Mutational analysis of a nanobody directed at a DUF1330 protein

A helical glutamine, met by both the backbone and the side chains of the binder, was the most distinctive residue of the site on the target, a DUF1330 domain-containing protein from an Aliiglaciecola species. The binder was a nanobody (VHH) of 124 residues. All structures and binding outcomes described here came from prediction, and none was measured.

The target sequence was: MRKENKMTQQHPVHVLAQLRIEDKETFMEHYIKPLQRINSRHEVEVVSASFDIDVIEGDAHHNMTAILKFPSRQVFDAWYADDEYQPLIKIRKRLSDPKTASLICINPGMEVQQDAN

The starting nanobody sequence was: QVQLVESGGGLVQAGDSLRVSCAGSGFTFRLNDMGWFRQAPGKEREFVASISNRGNTEYADSVRGRFTISRDNAESMMYLQMNSLKPEDTAVYYCAAGFLFFGDFPREKLIAYWGQGTQVTVSS

Predicted structure:
Amino acid sequence: MRKENKMTQQHPVHVLAQLRIEDKETFMEHYIKPLQRINSRHEVEVVSASFDIDVIEGDAHHNMTAILKFPSRQVFDAWYADDEYQPLIKIRKRLSDPKTASLICINPGMEVQQDAN
Amino acid sequence: QVQLVESGGGLVQAGDSLRVSCAGSGFTFRLNDMGWFRQAPGKEREFVASISNRGNTEYADSVRGRFTISRDNAESMMYLQMNSLKPEDTAVYYCAAGFLFFGDFPREKLIAYWGQGTQVTVSS
């Protein structure tokens, strides 16, 4: 369907992955390494990724956190639906504890305006 | 299709300086960690230096203080400035791209792309 309206307004989205991974070597070799090839074709930015997290407040049961940035929700959707990523999703889920695992897409929020304060 | 093309290798004398370059294409250069590895005849490929997508650098102990890695994201170029060269620096130098700053895992296992290499020869 052809659109005559403005087609793009780029709103970056961030993705937070929080996982508990016991077999770190298998995760790195069978998930992280092949994932880099998929990331290279989708403009995915790895903002941070670590197995070394400190809990400042509250409780956390994960031992791995990654923050990704995508230029738009559409780019995230294309990355997540990538046919070559689907087998990797299964590997990630098999290697992680489902009770503590989350993958959260943080959509754009309300724009902060300069107001009359 | 990703391509990494090294250039600037050559023959120099011990104590000289040399700059090698890597041109990247077919991927979003600014979003990838980049690095240099080298392989001397009869030896395994070894880590030389890396630079993160945010500009953080790491060096092998054998080159620290003599080599400087840098990147120019606007031109999709990475560089290795090699000063005070020694005969033991003789090797094929490879450009690499991948996730080079994740934990304590061996860096070479996280390389997604390799260049073809450029020969650096340091005579005494």
């Amino acid at each position: 369907m052809r659109k005559e309206n403005k087609m793009t307004q780029q709103h970056p989205v961030h993705v937070l992955a929080q996982l508990r991974i016991e077999d770190k070597e298998t995760f790195m070799e069978h998930y992280i390494k092949p994932l880099q090839r998929i990331n290279s074709r989708h403009e995915v930015e790895v903002v941070s990724a670590s197995f070394d997290i400190d809990v400042i407040e509250g409780d956390a049961h994960h031992n791995m956190t990654a923050i990704l940035k995508f230029p738009s929700r559409q780019v995230f959707d294309a990355w997540y639906a990538d046919d070559e990523y689907q087998p990797l999703i299964k590997i990630r889920k098999r290697l992680s504890d489902p009770k503590t695992a989350s993958l959260i897409c943080i959509n754009p929020g309300m724009e902060v305006q300069q107001d009359a304060n | 299709q990703v391509q990494l093309v090294e250039s600037g290798g050559g023959l120099v004398q011990a104590g000289d300086s040399l700059r090698v370059s890597c041109a990247g294409s077919g991927f979003t250069f600014r979003l990838n960690d980049m690095g240099w590895f080298r392989q001397a005849p009869g030896k395994e490929r070894e880590f030389v230096a890396s630079i993160s997508n945010r500009g953080n650098t790491e060096y092998a102990d054998s080159v620290r203080g003599r080599f400087t890695i840098s990147r120019d994201n606007a031109e999709s170029m990475m560089y290795l400035q090699m000063n005070s060269l020694k005969p033991e620096d003789t090797a094929v130098y490879y450009c690499a791209a991948g996730f080079l700053f994740f934990g304590d895992f061996p860096r070479e296992k996280l390389i997604a792309y390799w260049g073809q290499g450029t020969q650096v020869t340091v005579s005494s």

Residues were numbered sequentially along each chain, without an antibody scheme. The glutamine, Gln36, lay between a hydrophobic patch on the target (Met28, Ile32, Ala49 and Phe51), covered by the nanobody's CDR3 loop, and an acidic edge, where target Glu43 and Glu45 paired with Arg30 of CDR1 and Arg54 of CDR2. Each design was made from the best sequence so far, termed the parent sequence. Mutations always refer to the binder.

The first design, p.Leu31Pro, replaced a CDR1 leucine that rested against target Glu43 and Glu45. It was predicted to leave the nanobody less able to bind and was set aside. No reliable complex emerged, so the cause was uncertain, although proline restricts the backbone and may have distorted the loop facing the acidic edge.

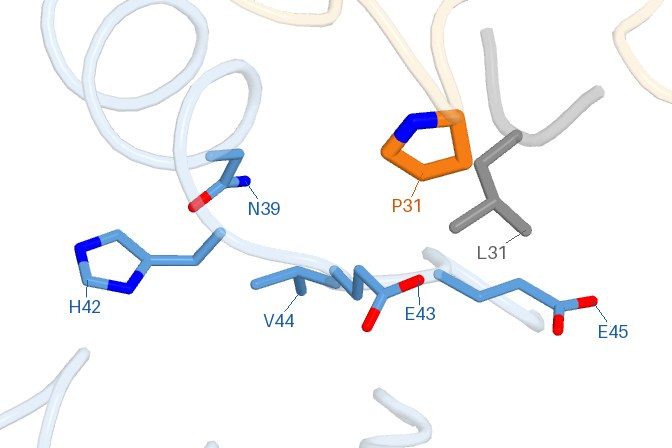
The p.Leu31Pro mutation near target Glu43, Val44 and Glu45, with the old side chain gray, the new one orange and target residues blue. Each close-up shows one of several predicted models, with close polar atoms joined by dashes; the text goes by what most predictions agree on, which may be fewer bonds.

In p.Phe102Leu + p.Leu110Tyr + p.Tyr113Pro, all the changes fell in CDR3. Phe102 had covered the hydrophobic patch, Leu110 had touched target Met28 and made a backbone hydrogen bond to Gln36, and Tyr113 had met target Arg37 and Ser40. The combination appeared to leave predicted binding about equal to that of the parent sequence, which was retained. Leu102 no longer reached target Ile32 or Phe51, and Pro113 had no stable partner. However, Tyr110 added target Glu29, binder Phe105 reached Phe51, and binder Asn53 hydrogen-bonded to Glu45, so gains may have offset losses.

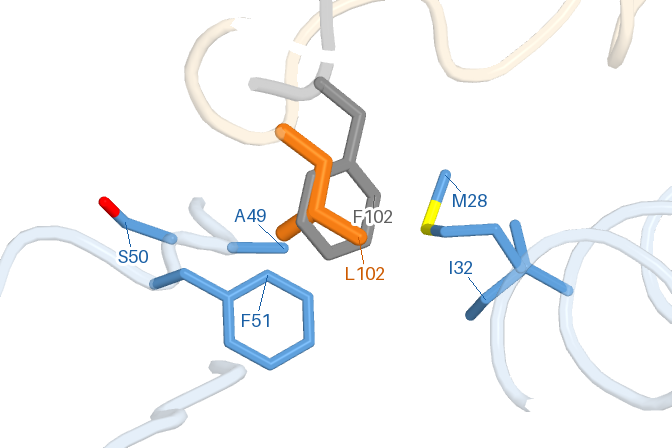
The p.Phe102Leu mutation with target Met28, Ile32, Ala49, Ser50 and Phe51.

The mutation p.Asn32Trp altered a CDR1 residue that had made no lasting contact with the target. When introduced, it greatly improved predicted binding, and this design became the parent sequence. The tryptophan lay against target Gln36, Asn39 and Ser40. Its broad indole ring probably covered a stretch of helix that asparagine was too small to reach, suggesting that even polar residues can offer a useful packing surface.

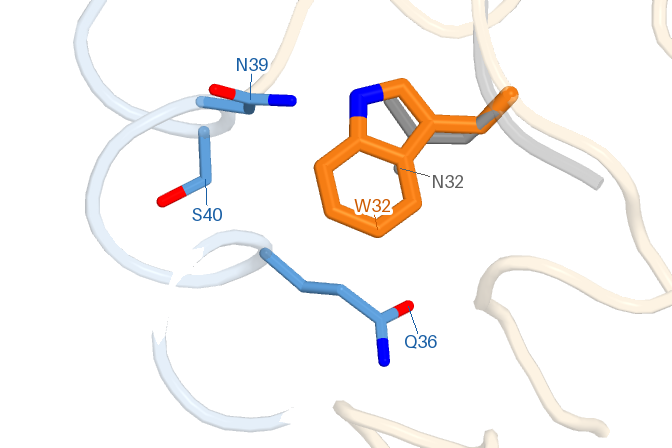
The p.Asn32Trp mutation beside target Gln36, Asn39 and Ser40.

The next design was p.Phe99Asn + p.Leu100Ile + p.Asp104Trp, in CDR3. Phe99 had touched target Ile32, Gln36 and Val46, with a backbone hydrogen bond to Gln36, whereas Leu100 and Asp104 had no consistent partners. The predicted change in binding was an increase, and all three mutations were carried forward. Asn99 kept the backbone bond and hydrogen-bonded to target Asn39, while Ile100 settled against target Ile32, Leu35, Gln36 and Val46. Trp104 found no regular contact. Among other shifts, binder Arg107 formed a salt bridge with target Glu25. Isoleucine may have taken over the hydrophobic role while asparagine added a polar one, but this design could not separate their contributions.

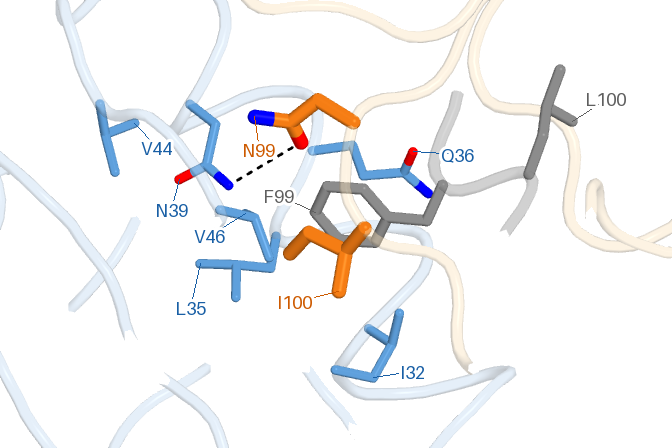
The p.Phe99Asn + p.Leu100Ile mutations among target Ile32, Leu35, Gln36, Asn39 and Val46.

With p.Asn99Ala, the amide that bonded to target Asn39 was reduced to a methyl group. Judged against the parent sequence, this conferred greatly diminished binding in the model and was not kept. The backbone bond to Gln36 survived, but both position 99 and binder Trp32 lost Asn39, and Ile100 left target Ile32. New contacts between Trp104 and the hydrophobic patch did not compensate. The asparagine side chain thus seemed to help hold its neighbours against the helix.

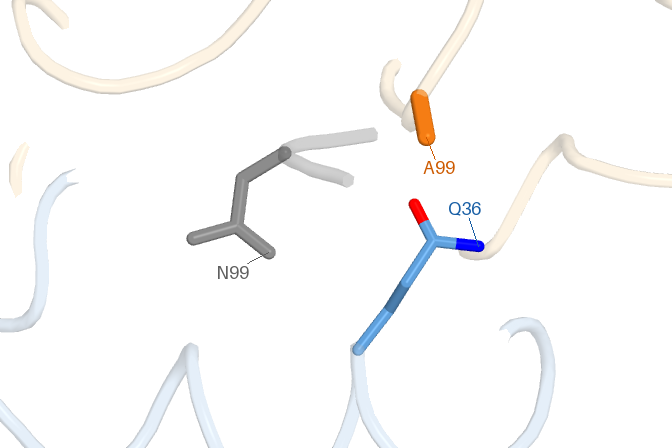
The p.Asn99Ala mutation near target Gln36, with the previous binder superimposed on the new pose.

The design p.Leu110Lys changed a CDR3 leucine that lay against target Met28 and Glu29. This variant was expected to bind far less tightly than the parent sequence and was discarded. Lysine still touched Met28 but formed no salt bridge with Glu29, and the link from binder Arg107 to target Glu25 disappeared. A charged group was probably ill suited to lying beside methionine, despite the acidic residues nearby.

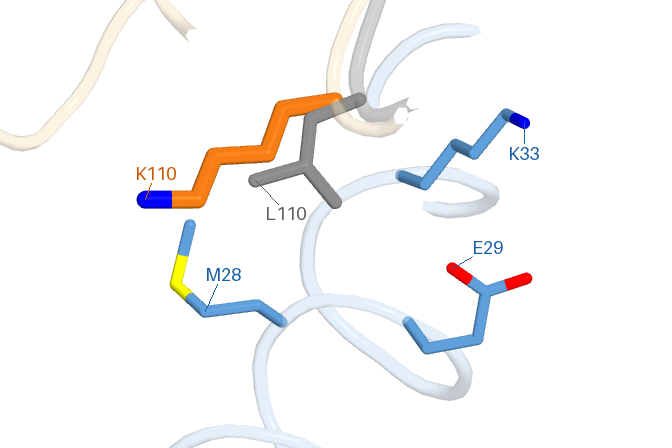
The p.Leu110Lys mutation with target Met28, Glu29 and Lys33.

In p.Asn99Arg, arginine replaced the asparagine that engaged target Gln36 and Asn39. The nanobody was predicted to be much less able to bind, so asparagine stayed. Arginine kept the Gln36 bond and reached the backbone of target Val46, but gave up Asn39, while binder Ile100 lost Leu35, Gln36 and Val46. The long side chain apparently gained its hydrogen bond by displacing its neighbour.

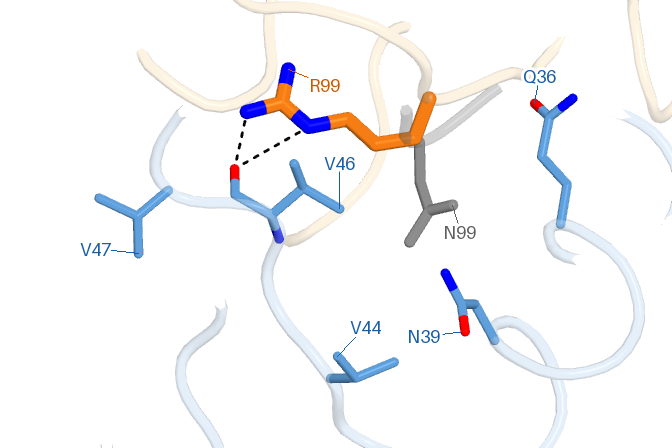
The p.Asn99Arg mutation with target Gln36, Asn39, Val44, Val46 and Val47.

The combination p.Gly26Asp + p.Asn53Asp + p.Leu110Phe altered all three loops. Gly26 had grazed target Ser40, Asn53 had lightly touched Glu45 and Val46, and Leu110 had rested on Met28 and Glu29. Together the mutations appeared to render the nanobody a far weaker binder in the model, and none was kept. The nanobody shifted on the target, no new residue held a stable contact, and the salt bridge from binder Arg30 to Glu43 broke. Repulsion between the added aspartates and the acidic edge was plausible, although no single mutation could be blamed.

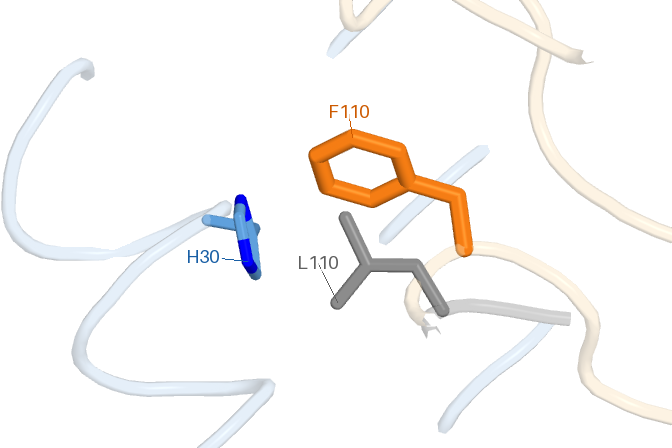
The p.Leu110Phe mutation near target His30, with the previous binder superimposed on the new pose.

The mutation p.Lys109Glu reversed the charge of a CDR3 residue that made a backbone hydrogen bond to target Lys33. Its introduction had essentially no effect on predicted binding, and the parent sequence stood. Glutamate preserved the bond, and binder Tyr113 gained contact with target Ser40. Because the interaction used the main chain, the side chain probably mattered little.

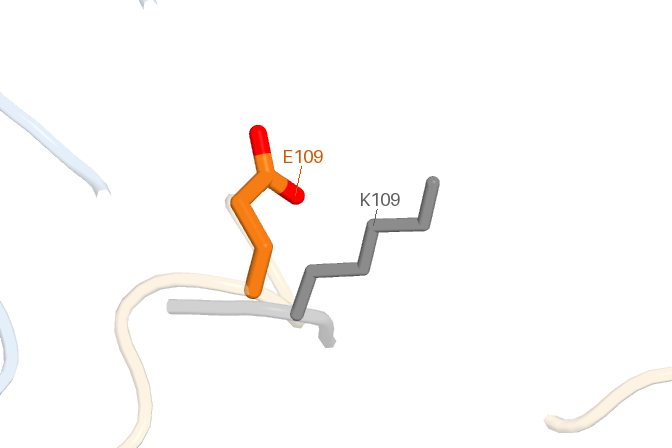
The p.Lys109Glu mutation, with no target residue near enough to be shown.

In p.Leu110Arg, the leucine adjoining target Met28 and Glu29 became arginine. The computed change in binding was a decrease, and leucine was retained. Arg110 touched Met28 and made a backbone bond to Gln36, but lost Glu29, and binder Arg107 again parted from Glu25. As with lysine, positive charge seemed unfavourable here, although the penalty was smaller.

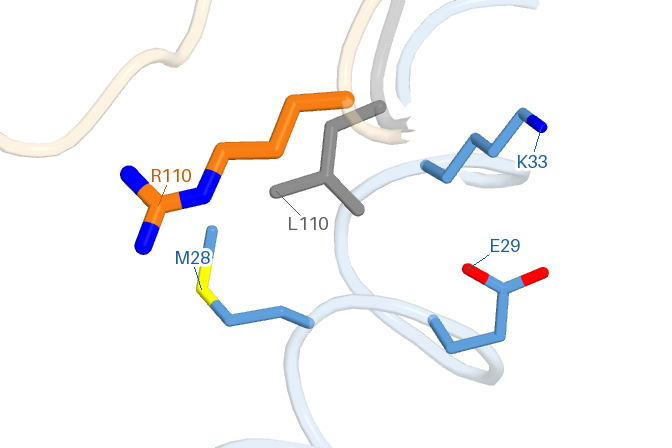
The p.Leu110Arg mutation with target Met28, Glu29 and Lys33.

The design p.Leu31Asn + p.Phe102Leu + p.Tyr113Lys spanned the interface. Leu31 had lain on the acidic edge, Phe102 had covered the hydrophobic patch and reached target Met64, and Tyr113 had brushed target Gln36, Arg37 and Ser40. Compared with the parent sequence, it conferred sharply diminished predicted binding and was dropped. The complex could not be placed with confidence, leaving no contacts to interpret. Lost hydrophobic surface may have contributed, although p.Phe102Leu had been tolerated in an earlier combination.

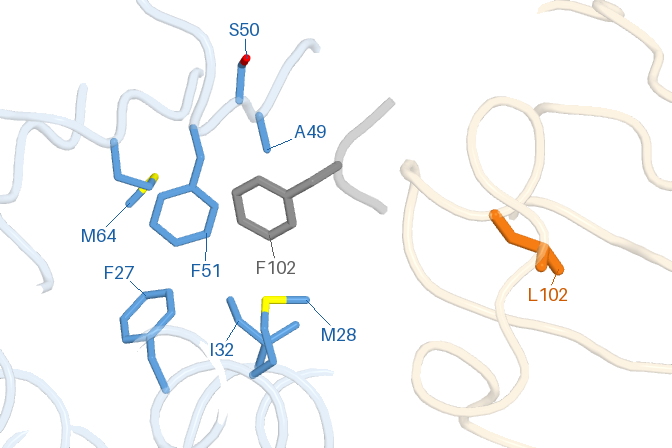
The p.Phe102Leu mutation, overlaid on the earlier design's pose, with target Met28, Ile32, Ala49, Phe51 and Met64.

With p.Gly26Leu, a side chain was added to the CDR1 glycine that skimmed target Ser40. The variant was expected to bind less tightly than the parent sequence and was not adopted. Leucine found no lasting partner. Binder Trp32 lost target Asn39 and Phe102 lost Met28, which binder Phe101 and Trp104 now touched. Glycine may have permitted a loop shape that larger residues disfavoured, though the contacts did not establish this.

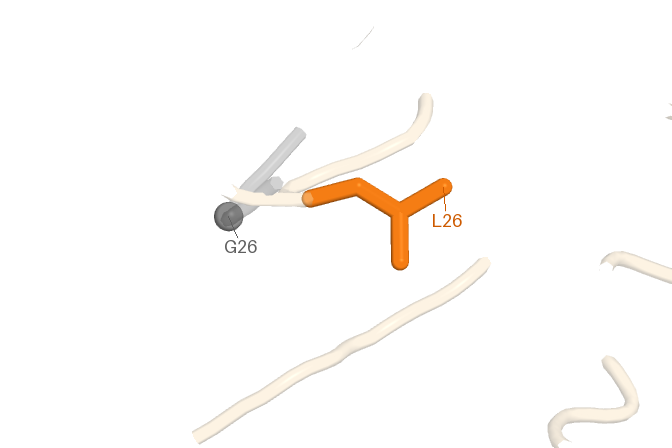
The p.Gly26Leu mutation, with no target residue close enough to appear.

The mutation p.Asn99Lys exchanged the asparagine bonded to target Gln36 and Asn39 for lysine. It was predicted to leave the nanobody far less able to bind and was rejected. No dependable binding geometry was obtained. Taken with alanine and arginine, the result suggested that this parent sequence relied on a compact, neutral side chain able to hydrogen-bond with Asn39.

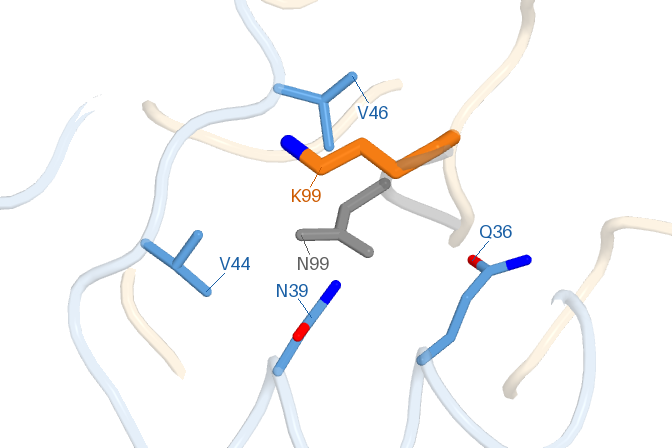
The p.Asn99Lys mutation with target Gln36, Asn39, Val44 and Val46.

In p.Lys109Arg, the residue whose backbone bonded to target Lys33 changed shape but kept its charge. This appeared to render the nanobody about equally potent in predicted binding, and the parent sequence was unchanged. Arginine retained the bond and formed a salt bridge with target Glu29, while binder Arg107 lost its bridge to Glu25. One ion pair may simply have replaced another.

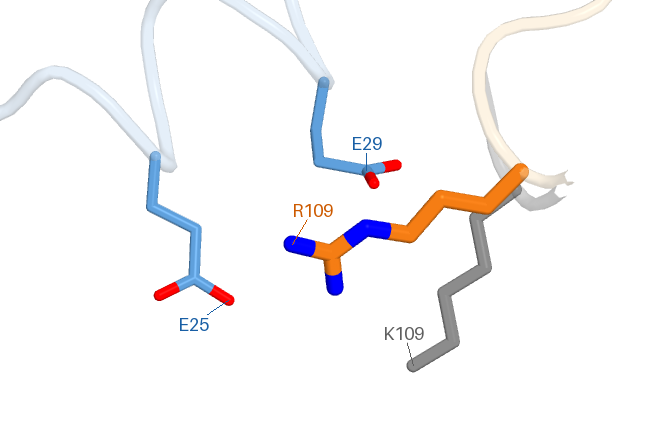
The p.Lys109Arg mutation with target Glu25 and Glu29.

The design p.Leu110Trp placed an aromatic ring where leucine had met target Met28 and Glu29. When introduced, it had no appreciable effect on modelled binding and was not carried forward. Tryptophan lay against target Glu25 and Met28 and made a backbone bond to Gln36. The position therefore seemed to tolerate bulk better than positive charge. The salt bridge from binder Arg107 was lost here too, so its loss alone was unlikely to explain the lysine and arginine results.

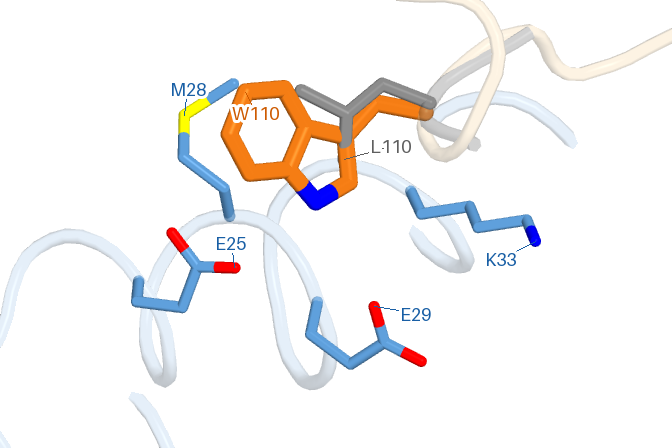
The p.Leu110Trp mutation with target Glu25, Met28, Glu29 and Lys33.

The mutation p.Asp33Ser changed a CDR1 residue, next to Trp32, that had no persistent contact with the target. The predicted change in binding was an increase, and the mutation was kept. Serine made no stable contact either, but binder Trp104 now lay against target Lys24, Met28 and Phe51, while Ile100 lost Leu35 and Phe102 lost Ile32 and Met64. The contacts gave no direct explanation, though removing the charge may have allowed CDR3 to settle differently.

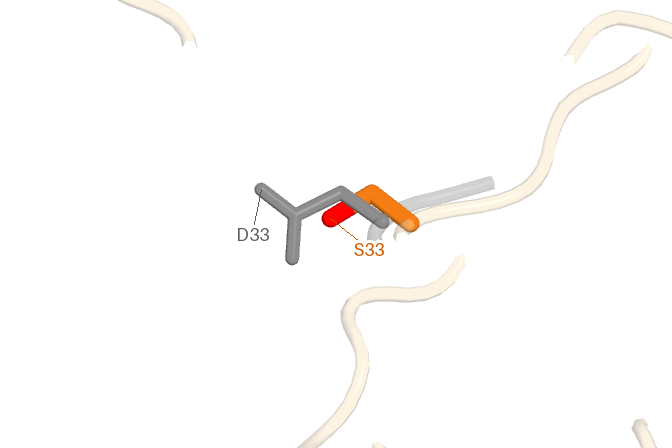
The p.Asp33Ser mutation, with no target residue near enough to be drawn.

The best design overall was therefore p.Asn32Trp + p.Asp33Ser + p.Phe99Asn + p.Leu100Ile + p.Asp104Trp. It had a confidently modelled interface and was predicted to bind far better than the starting nanobody.

Its sequence was: QVQLVESGGGLVQAGDSLRVSCAGSGFTFRLWSMGWFRQAPGKEREFVASISNRGNTEYADSVRGRFTISRDNAESMMYLQMNSLKPEDTAVYYCAAGNIFFGWFPREKLIAYWGQGTQVTVSS

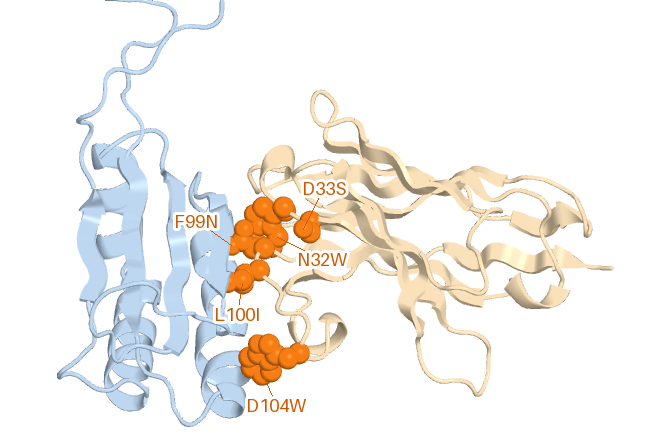
The whole final complex, with the target pale blue, the binder pale orange and side chains that differ from the start as orange spheres.

Taken together, the predictions favoured a binder that enclosed the target helix around Gln36 and Asn39, using a large aromatic residue at binder position 32, a small hydrogen-bonding amide at 99 and, probably, a branched hydrophobic residue at 100. The patch around target Met28 and Phe51 was covered by aromatic residues at binder positions 102, 104 and 105 and a hydrophobic one at 110, where leucine and tryptophan served about equally. The acidic edge was met by binder Arg30, Leu31 and Arg54, and target Ser40 by binder Phe27 and Tyr113, although most of these were never tested singly.

Within the binder, the predictions also preferred serine to aspartate at 33 and glycine to leucine at 26, while position 109 accepted either charge. They argued against proline at 31, alanine or long basic side chains at 99, positive charge at 110 and, less certainly, added acidic residues near target Glu43 and Glu45.